# Minibinder design against an RGS domain-containing protein

The target was an RGS domain-containing protein from Aphidomorpha.

Target sequence: MSSCVPCGDPCSSVSKDDLDRWTNSLKHVLANQTATKMFEVYLQACKLDSAEILELWKMCDGLLRYVHHKKIENETSRIKNDYIAIVECAGEVEGLTEHQLRRLEETKTSGPKKILARVEKLRQTAYELMQHDYGLFRKKLLKDHKIAKK

Starting minibinder: MSEELERLIAQMVEAFRAGEDERVIELIREYVRRAGDRKSVEVINLMIRVRMEERLRALAGGDGEISDEDERRLNRIFQRARELIEAELRRRR

This is the structural model for those sequences.
């Protein structure tokens, strides 16, 4: 069964190349917006903790993409405002320690350069926290394609 | 609920692409009203922006970047929405 494309919107086909890429690592999933959406839908449907962690990851990544080509000094208000929201979101996810949350809170009064360094570390921590649930998603992708080959 | 909020994000993107900035602002305000008190306005606004930007990049080809012009429009839209939301909350006091 090679053509899910003609069967409508709910039926999606995953190419062999896409499958290889997305089952290789979470990094490849998060680098692709279609794959990220599939992962998000999976996490929400299964009510997995990583659904909120993915939102946190997206907030961190969005701020870091925004400032990538900008003079940080000109963006201080945006950086501080986004960081306040990021820290609030971080307090609601599972897997961050009290020590990590305290470090995030303490950094609120720091300059924008230190705030951005903290956001980079938090993005990486969120990525690592999602690895377990990604493993479940990966298994589902492989299983669905084995079933489709029957 | 969550599905209704996703629909609002899609409407915001459609309005943004049509150049209807006032409608985007109105939809953001509606989203904030429906999201309730569980999260701060700052968290809700950042969630909206992240989701809008995600969809705009997907429409630009998946790996596309948001243009500098669109980024400035988004900055103005969210600044204005924040001002109106804050004024609304102040009046309710």
């Amino acid at each position: 069964m090679s053509s899910c494309v003609p069967c409508g919107d709910p039926c999606s086909s995953v190419s062999k190349d896409d499958l290889d890429r997305w089952t290789n690592s979470l990094k490849h999933v998060l680098a692709n917006q279609t794959a990220t959406k599939m992962f998000e839908v999976y996490l929400q449907a299964c009510k997995l903790d990583s659904a909120e962690i993915l939102e946190l990851w997206k907030m961190c990544d969005g701020l870091l993409r925004y400032v990538h080509h900008k003079k940080i000094e000109n963006e201080t208000s945006r950086i501080k405002n986004d960081y306040i929201a990021i820290v609030e979101c971080a307090g609601e996810v599972e897997g961050l320690t009290e020590h990590q949350l305290r470090r995030l809170e303490e950094t609120k009064t720091s300059g924008p350069k230190k705030i951005l360094a903290r956001v980079e570390k938090l993005r990486q921590t969120a990525y690592e926290l999602m690895q377990h649930d990604y493993g479940l998603f990966r298994k589902k992708l492989l299983k669905d394609h084995k079933i489709a080959k029957k | 609920m969550s599905e209704e909020l996703e629909r609002l994000i899609a409407q915001m993107v459609e309005a943004f692409r049509a150049g209807e900035d006032e409608r985007v602002i109105e939809l953001i305000r509606e989203y904030v009203r429906r999201a309730g008190d569980r999260k701060s306005v700052e968290v809700i606004n950042l969630m909206i922006r992240v989701r809008m930007e995600e969809r705009l990049r997907a429409l630009a080809g998946g790996d596309g970047e948001i243009s500098d012009e669109d980024e400035r429009r988004l900055n103005r839209i969210f600044q204005r929405a924040r001002e109106l939301i804050e004024a609304e909350l102040r009046r309710r006091r």

All structures and binding effects described here were predicted by computation, and none was measured.

## 1. E42H

Replacing E42 in the binder's third helix with histidine was predicted to stabilize the complex. The glutamate had only grazed the target's A85, whereas the histidine lay against both I84 and A85. A largely uncharged ring probably suited this nonpolar patch better than a carboxylate did. The binder's N75 also gained a hydrogen bond to target Y66. This mutant became the template, the design on which further replacements were made.

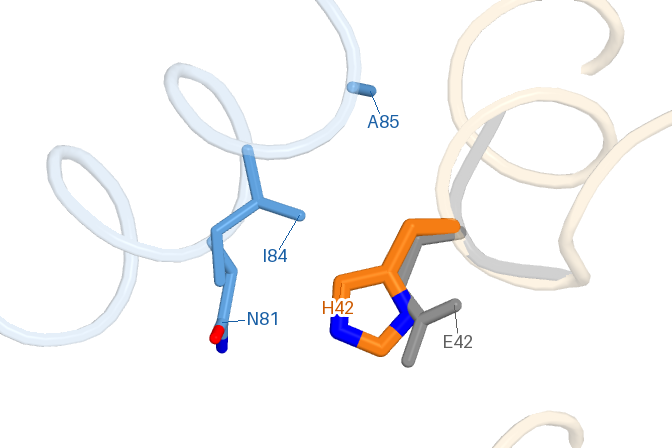
E42H beside target N81, I84 and A85, with the old side chain in gray, the new one in orange and the target's residues in blue. Throughout, dashed lines are the polar contacts of just the one model drawn; some don't hold up in repeat predictions, and the text doesn't count them.

## 2. H42D

The predicted effect of H42D was to destabilize the complex. The binder shifted, and the aspartate met target M38 instead of I84 and A85, while binder E54 stopped resting against target K58. Both acids had now fared worse than histidine at position 42, suggesting that the nonpolar patch disfavored a negative charge. The template kept H42.

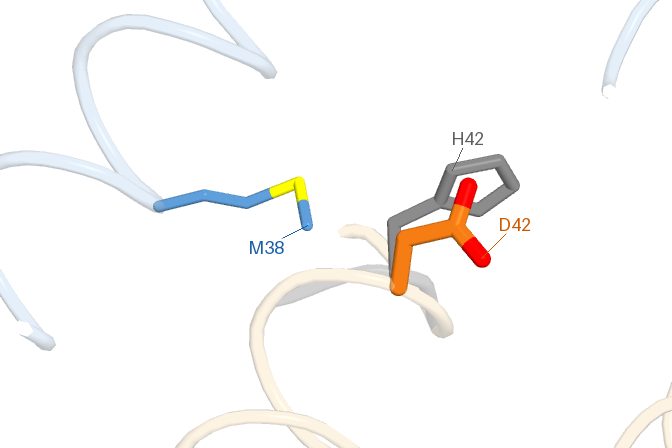
H42D near target M38, with the old binder superimposed on the new pose.

## 3. E54D

E54D, also in the third helix, was predicted to destabilize the complex. Although close to the like-charged target E40, the glutamate had lain along target K58 and formed a salt bridge with it. Aspartate, one methylene shorter, lost that pairing and only brushed target Q33 and R65. Its shorter reach and weaker preference for helices may both have mattered. E54 was retained.

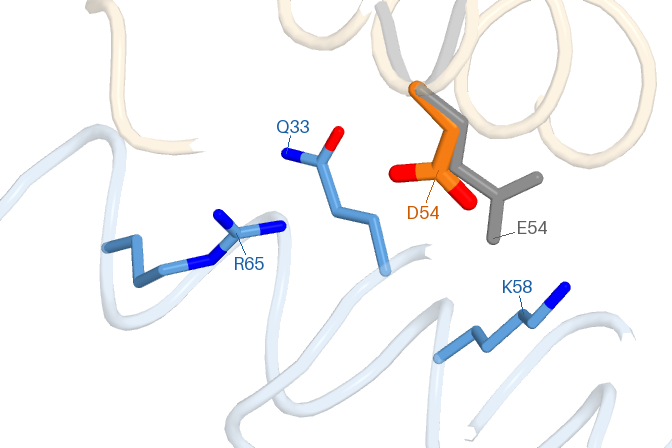
E54D with target Q33, K58 and R65.

## 4. M1A, R49K and E54K

Together, M1A, R49K and E54K were predicted to destabilize the complex. At the binder's N terminus, alanine gave up a faint contact with target Q44. In the third helix, K49 stayed against target R78, as the arginine had, and added a salt bridge to target D82. K54 left target K58 for Q33, plausibly because the charge reversal turned attraction into repulsion.

Elsewhere, binder K39 exchanged target E92 for E52, and binder V50 moved from target M59 toward G62. No single replacement could be blamed, and none was kept.

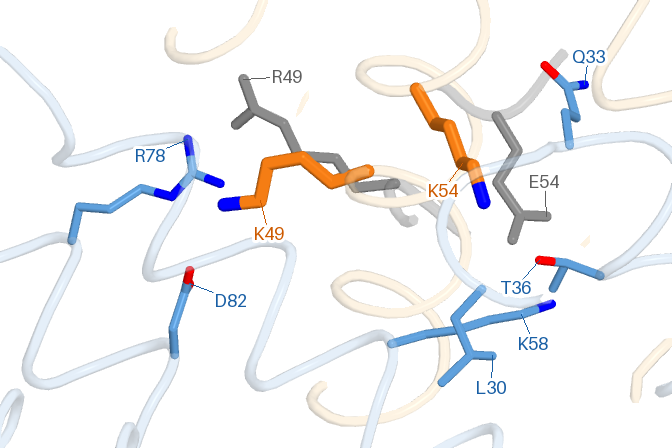
R49K and E54K among target Q33, K58, R78 and D82.

## 5. S40T, E54A and N75M

The mutant carrying S40T, E54A and N75M was predicted to leave the stability of the complex about the same. In the loop before the binder's third helix, T40 still hydrogen-bonded to target E88 and leaned against it, but the backbone hydrogen bond was gone. A54 could not pair with target K58, and M75, in the fourth helix, lost the hydrogen bond to target Y66.

New salt bridges from binder K39 and R49 to target E52 and D82, respectively, may have compensated, along with a hydrogen bond from binder H42 to the backbone of target N81. The salt bridge at position 54 thus appeared dispensable, at least in this combination. The template was unchanged.

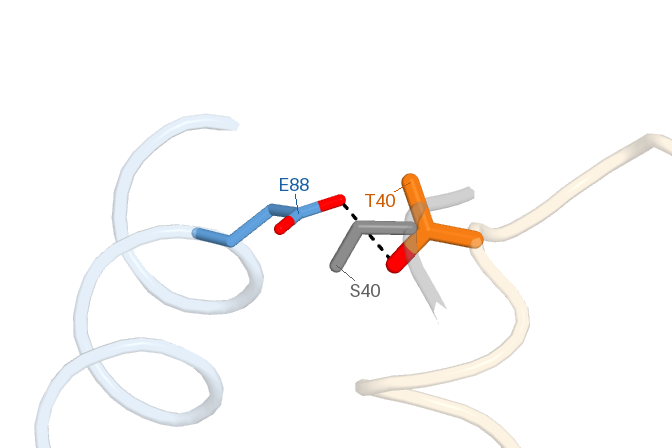
S40T next to target E88.

## 6. L46H, R49M and E54D

Combining L46H, R49M and E54D in the third helix was predicted to destabilize the complex severely. The binder could not be placed reliably, so no new contacts could be read. In the template, L46 had nestled among target M59, D82 and A85, and R49 had lain against target R78. A polar ring may have fitted poorly in the leucine's place, but E54D was already unfavorable alone and the effects could not be separated. All three were discarded.

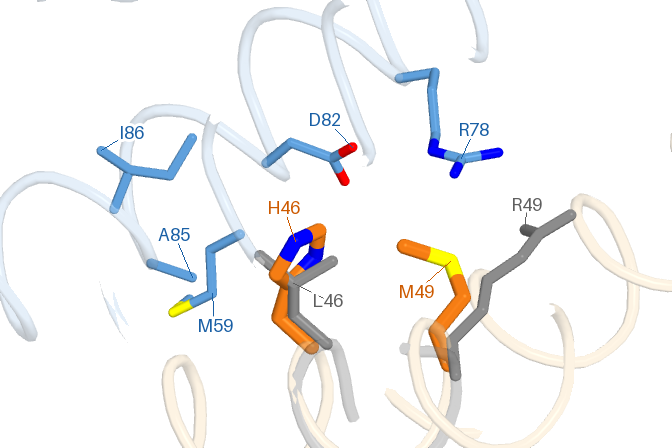
L46H and R49M with target M59, R78, D82 and A85.

## 7. E6M, L46H and R57Y

A large destabilization of the complex was predicted for E6M, L46H and R57Y together. Again, no dependable binding arrangement emerged. Binder E6, in the first helix, had made only a glancing contact with target K37, and R57, in the third, had sat near the like-charged target R65. Neither looked like an anchor. Suspicion therefore fell on L46H, shared with the previous mutant though never tested alone. The template stayed as it was.

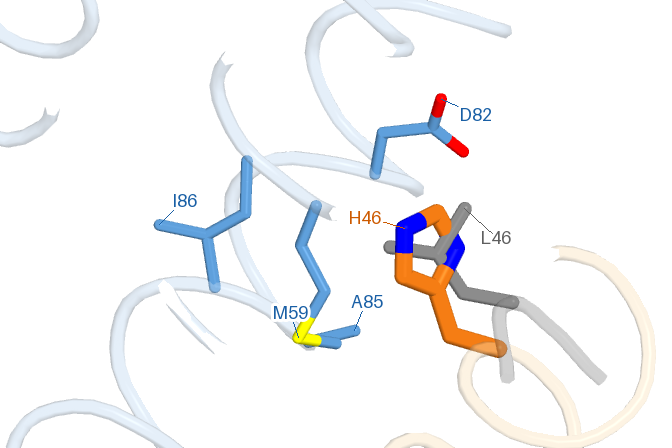
L46H surrounded by target M59, D82, A85 and I86.

## 8. E54V

On its own, E54V was predicted to destabilize the complex sharply, leaving the binder's position uncertain. Valine could not form the salt bridge to target K58, but neither could the alanine tolerated in mutant 5, so that loss did not readily explain the size of the effect. One possibility was that valine, branched close to the backbone, suited the helix poorly. The template kept its glutamate.

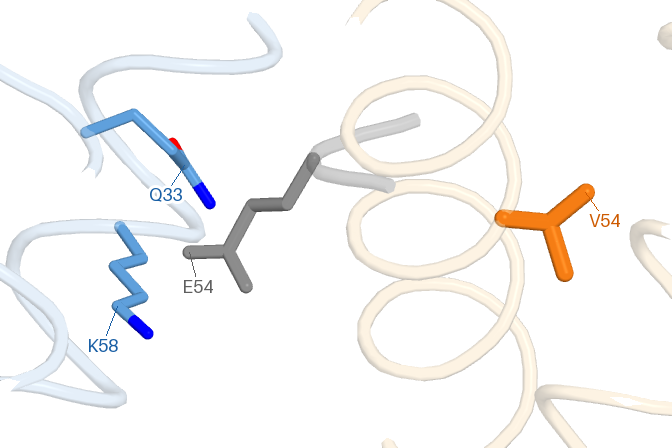
E54V near target Q33 and K58, with the mutant superimposed on the template's pose.

## 9. L46A

Trimming binder L46 to alanine was predicted to destabilize the complex greatly. Where leucine had fitted against target M59, D82 and A85, alanine scarcely reached M59 and A85. Binder V50 and E54 also lost their close fit against target M59 and K58, respectively. This single replacement pointed to L46 as an anchor whose bulk helped seat the rest of the helix, and the leucine stayed.

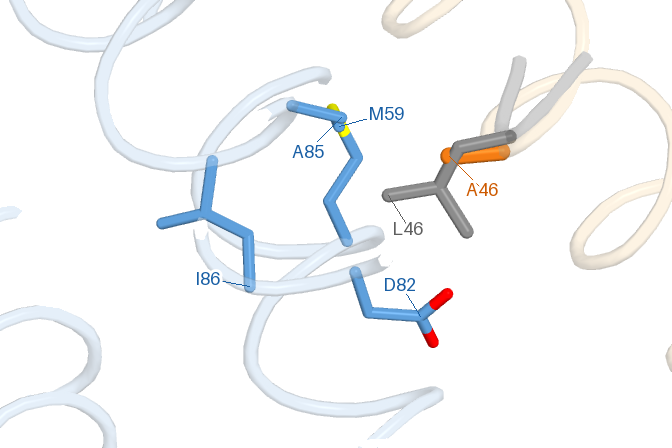
L46A facing target M59, D82, A85 and I86.

## 10. E71Y

In the binder's fourth helix, E71Y was predicted to stabilize the complex. The glutamate had touched target Y66 and formed a salt bridge with target K70. Tyrosine gave up the bridge but lay against both Y66 and H69, and its broad ring probably suited these aromatic neighbors better.

Target H69 also gained hydrogen bonds with binder D68 and the backbone of binder I66, while binder E53 formed a salt bridge with target R78. This mutant became the template.

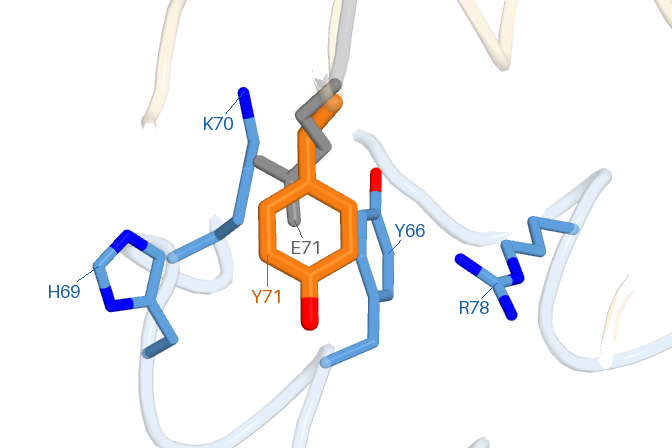
E71Y with target Y66, H69, K70 and R78.

## 11. N75D, Q79G and E83A

Three replacements in the fourth helix, N75D, Q79G and E83A, were jointly predicted to stabilize the complex. D75 preserved the asparagine's hydrogen bond to target Y66 and also settled against that residue. Binder positions 79 and 83 had no lasting contact with the target before or after.

Binder V43 and A58 gained close contacts with target C89 and Q33, respectively, while binder M47 left target E55 and binder R51 lost its salt bridge to target E40. A carboxylate is a good acceptor for a tyrosine hydroxyl, but the gain could not be assigned to N75D alone. All three entered the template.

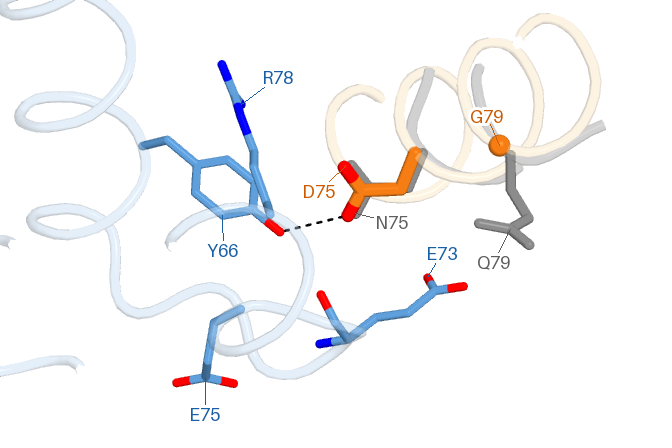
N75D and Q79G with target Y66, E73, E75 and R78.

## 12. V43D

V43D, early in the binder's third helix, was predicted to destabilize the complex severely. The valine had sat against target A85, E88 and C89, whereas the mutant had no trustworthy placement on the target. Aspartate would have put a negative charge on a partly nonpolar surface next to the acidic E88, a likely reason for the loss. V43 was retained.

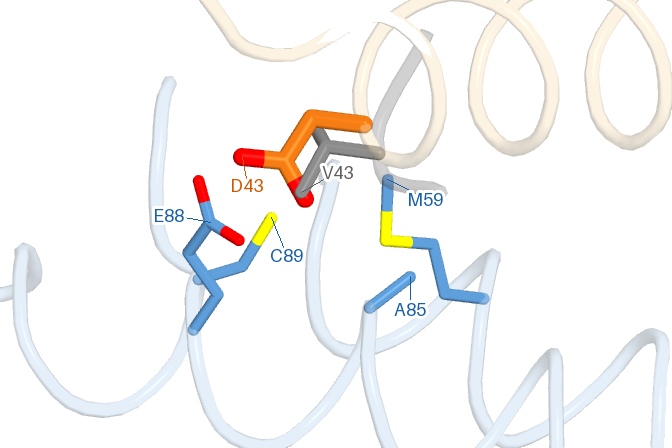
V43D near target M59, A85, E88 and C89, with the mutant superimposed on the template's pose.

## 13. L46N

The prediction for L46N was that it would destabilize the complex. Asparagine, close to leucine in size, still reached target M59 and A85 and made a hydrogen bond to target D82. However, binder S40 lost its backbone hydrogen bond to target E88, and binder V43 and Y71 drew away from target C89 and H69, respectively. Taken with L46A, this suggested that the site needed nonpolar character as well as bulk. The template kept L46.

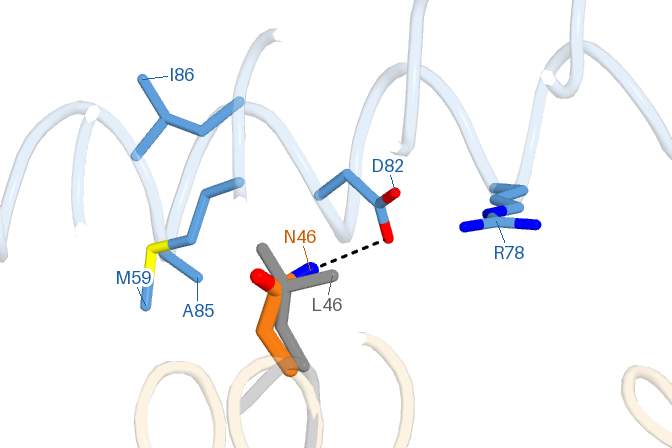
L46N among target M59, D82, A85 and I86.

## 14. Y71H

Exchanging binder Y71 for histidine was predicted to destabilize the complex. The smaller ring held on to target Y66 but no longer lay against H69. Binder D75 took over from E53 in the salt bridge to target R78 and lost its close fit against Y66. Tyrosine's advantage therefore seemed to lie in spanning both target rings, and it was kept.

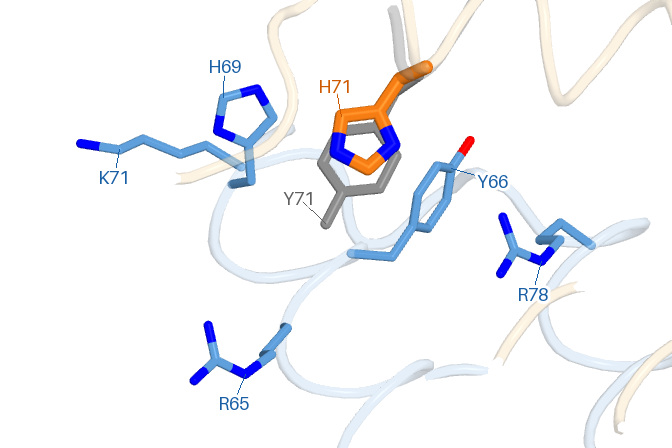
Y71H beside target R65, Y66, H69 and R78.

## 15. R49Q

R49Q was predicted to destabilize the complex. Binder R49 had lain against target R78 despite their shared charge, and glutamine removed the repulsion but also most of the contact. Binder S40 again lost its backbone hydrogen bond to target E88, and binder V43 left target C89. Arginines can stack against each other, and here the contact may have outweighed the electrostatic cost. The replacement was dropped.

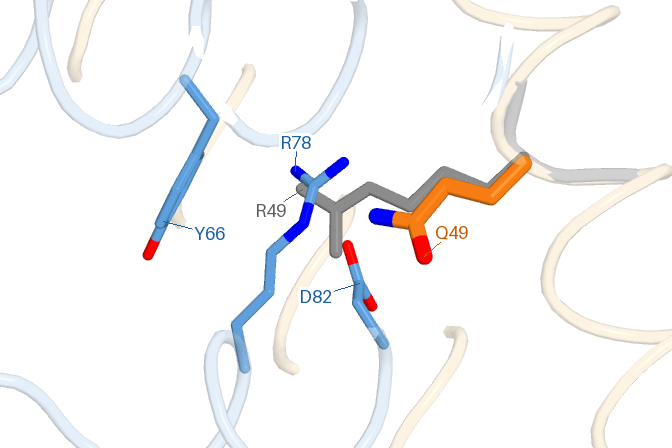
R49Q with target Y66, R78 and D82.

## The final design and what the target favored

The best design was mutant 11, carrying E42H, E71Y, N75D, Q79G and E83A. It was predicted to form a far more stable complex than the starting minibinder, with a confidently modelled interface.

Final sequence: MSEELERLIAQMVEAFRAGEDERVIELIREYVRRAGDRKSVHVINLMIRVRMEERLRALAGGDGEISDEDYRRLDRIFGRARALIEAELRRRR

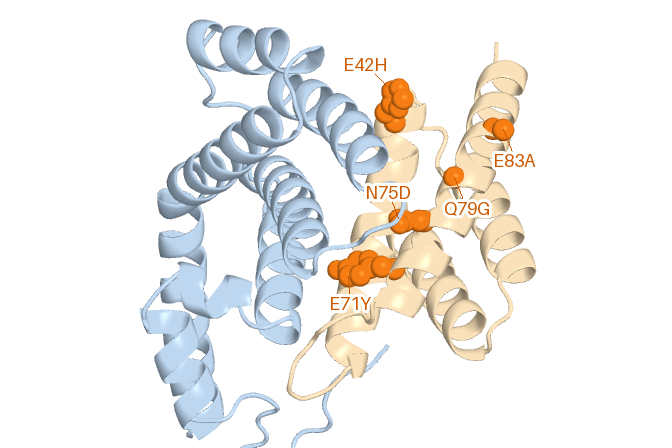
The final complex, with the target in pale blue, the binder in pale orange and the side chains that differ from the start as orange spheres.

The predictions favored a nonpolar core on the binder's third helix, with leucine at 46 against target M59, D82 and A85, and valine at 43 against target A85, E88 and C89. Beside it, they preferred histidine at 42 over target I84 and A85, a long arginine at 49 along target R78, and glutamate at 54 paired with target K58, although alanine at 54 was tolerated in one combination. On the fourth helix, they favored a large aromatic side chain at 71 spanning target Y66 and H69. Aspartate at 75 hydrogen-bonded to target Y66, but its benefit was never isolated.

The binder replacements to avoid, by the same predictions, were acids at 42 or 43, small or polar side chains at 46, glutamine at 49, aspartate or valine at 54, and a smaller ring at 71. At positions 46, 49 and 71, a close fit appeared to count for more than an added hydrogen bond or a better match of charges.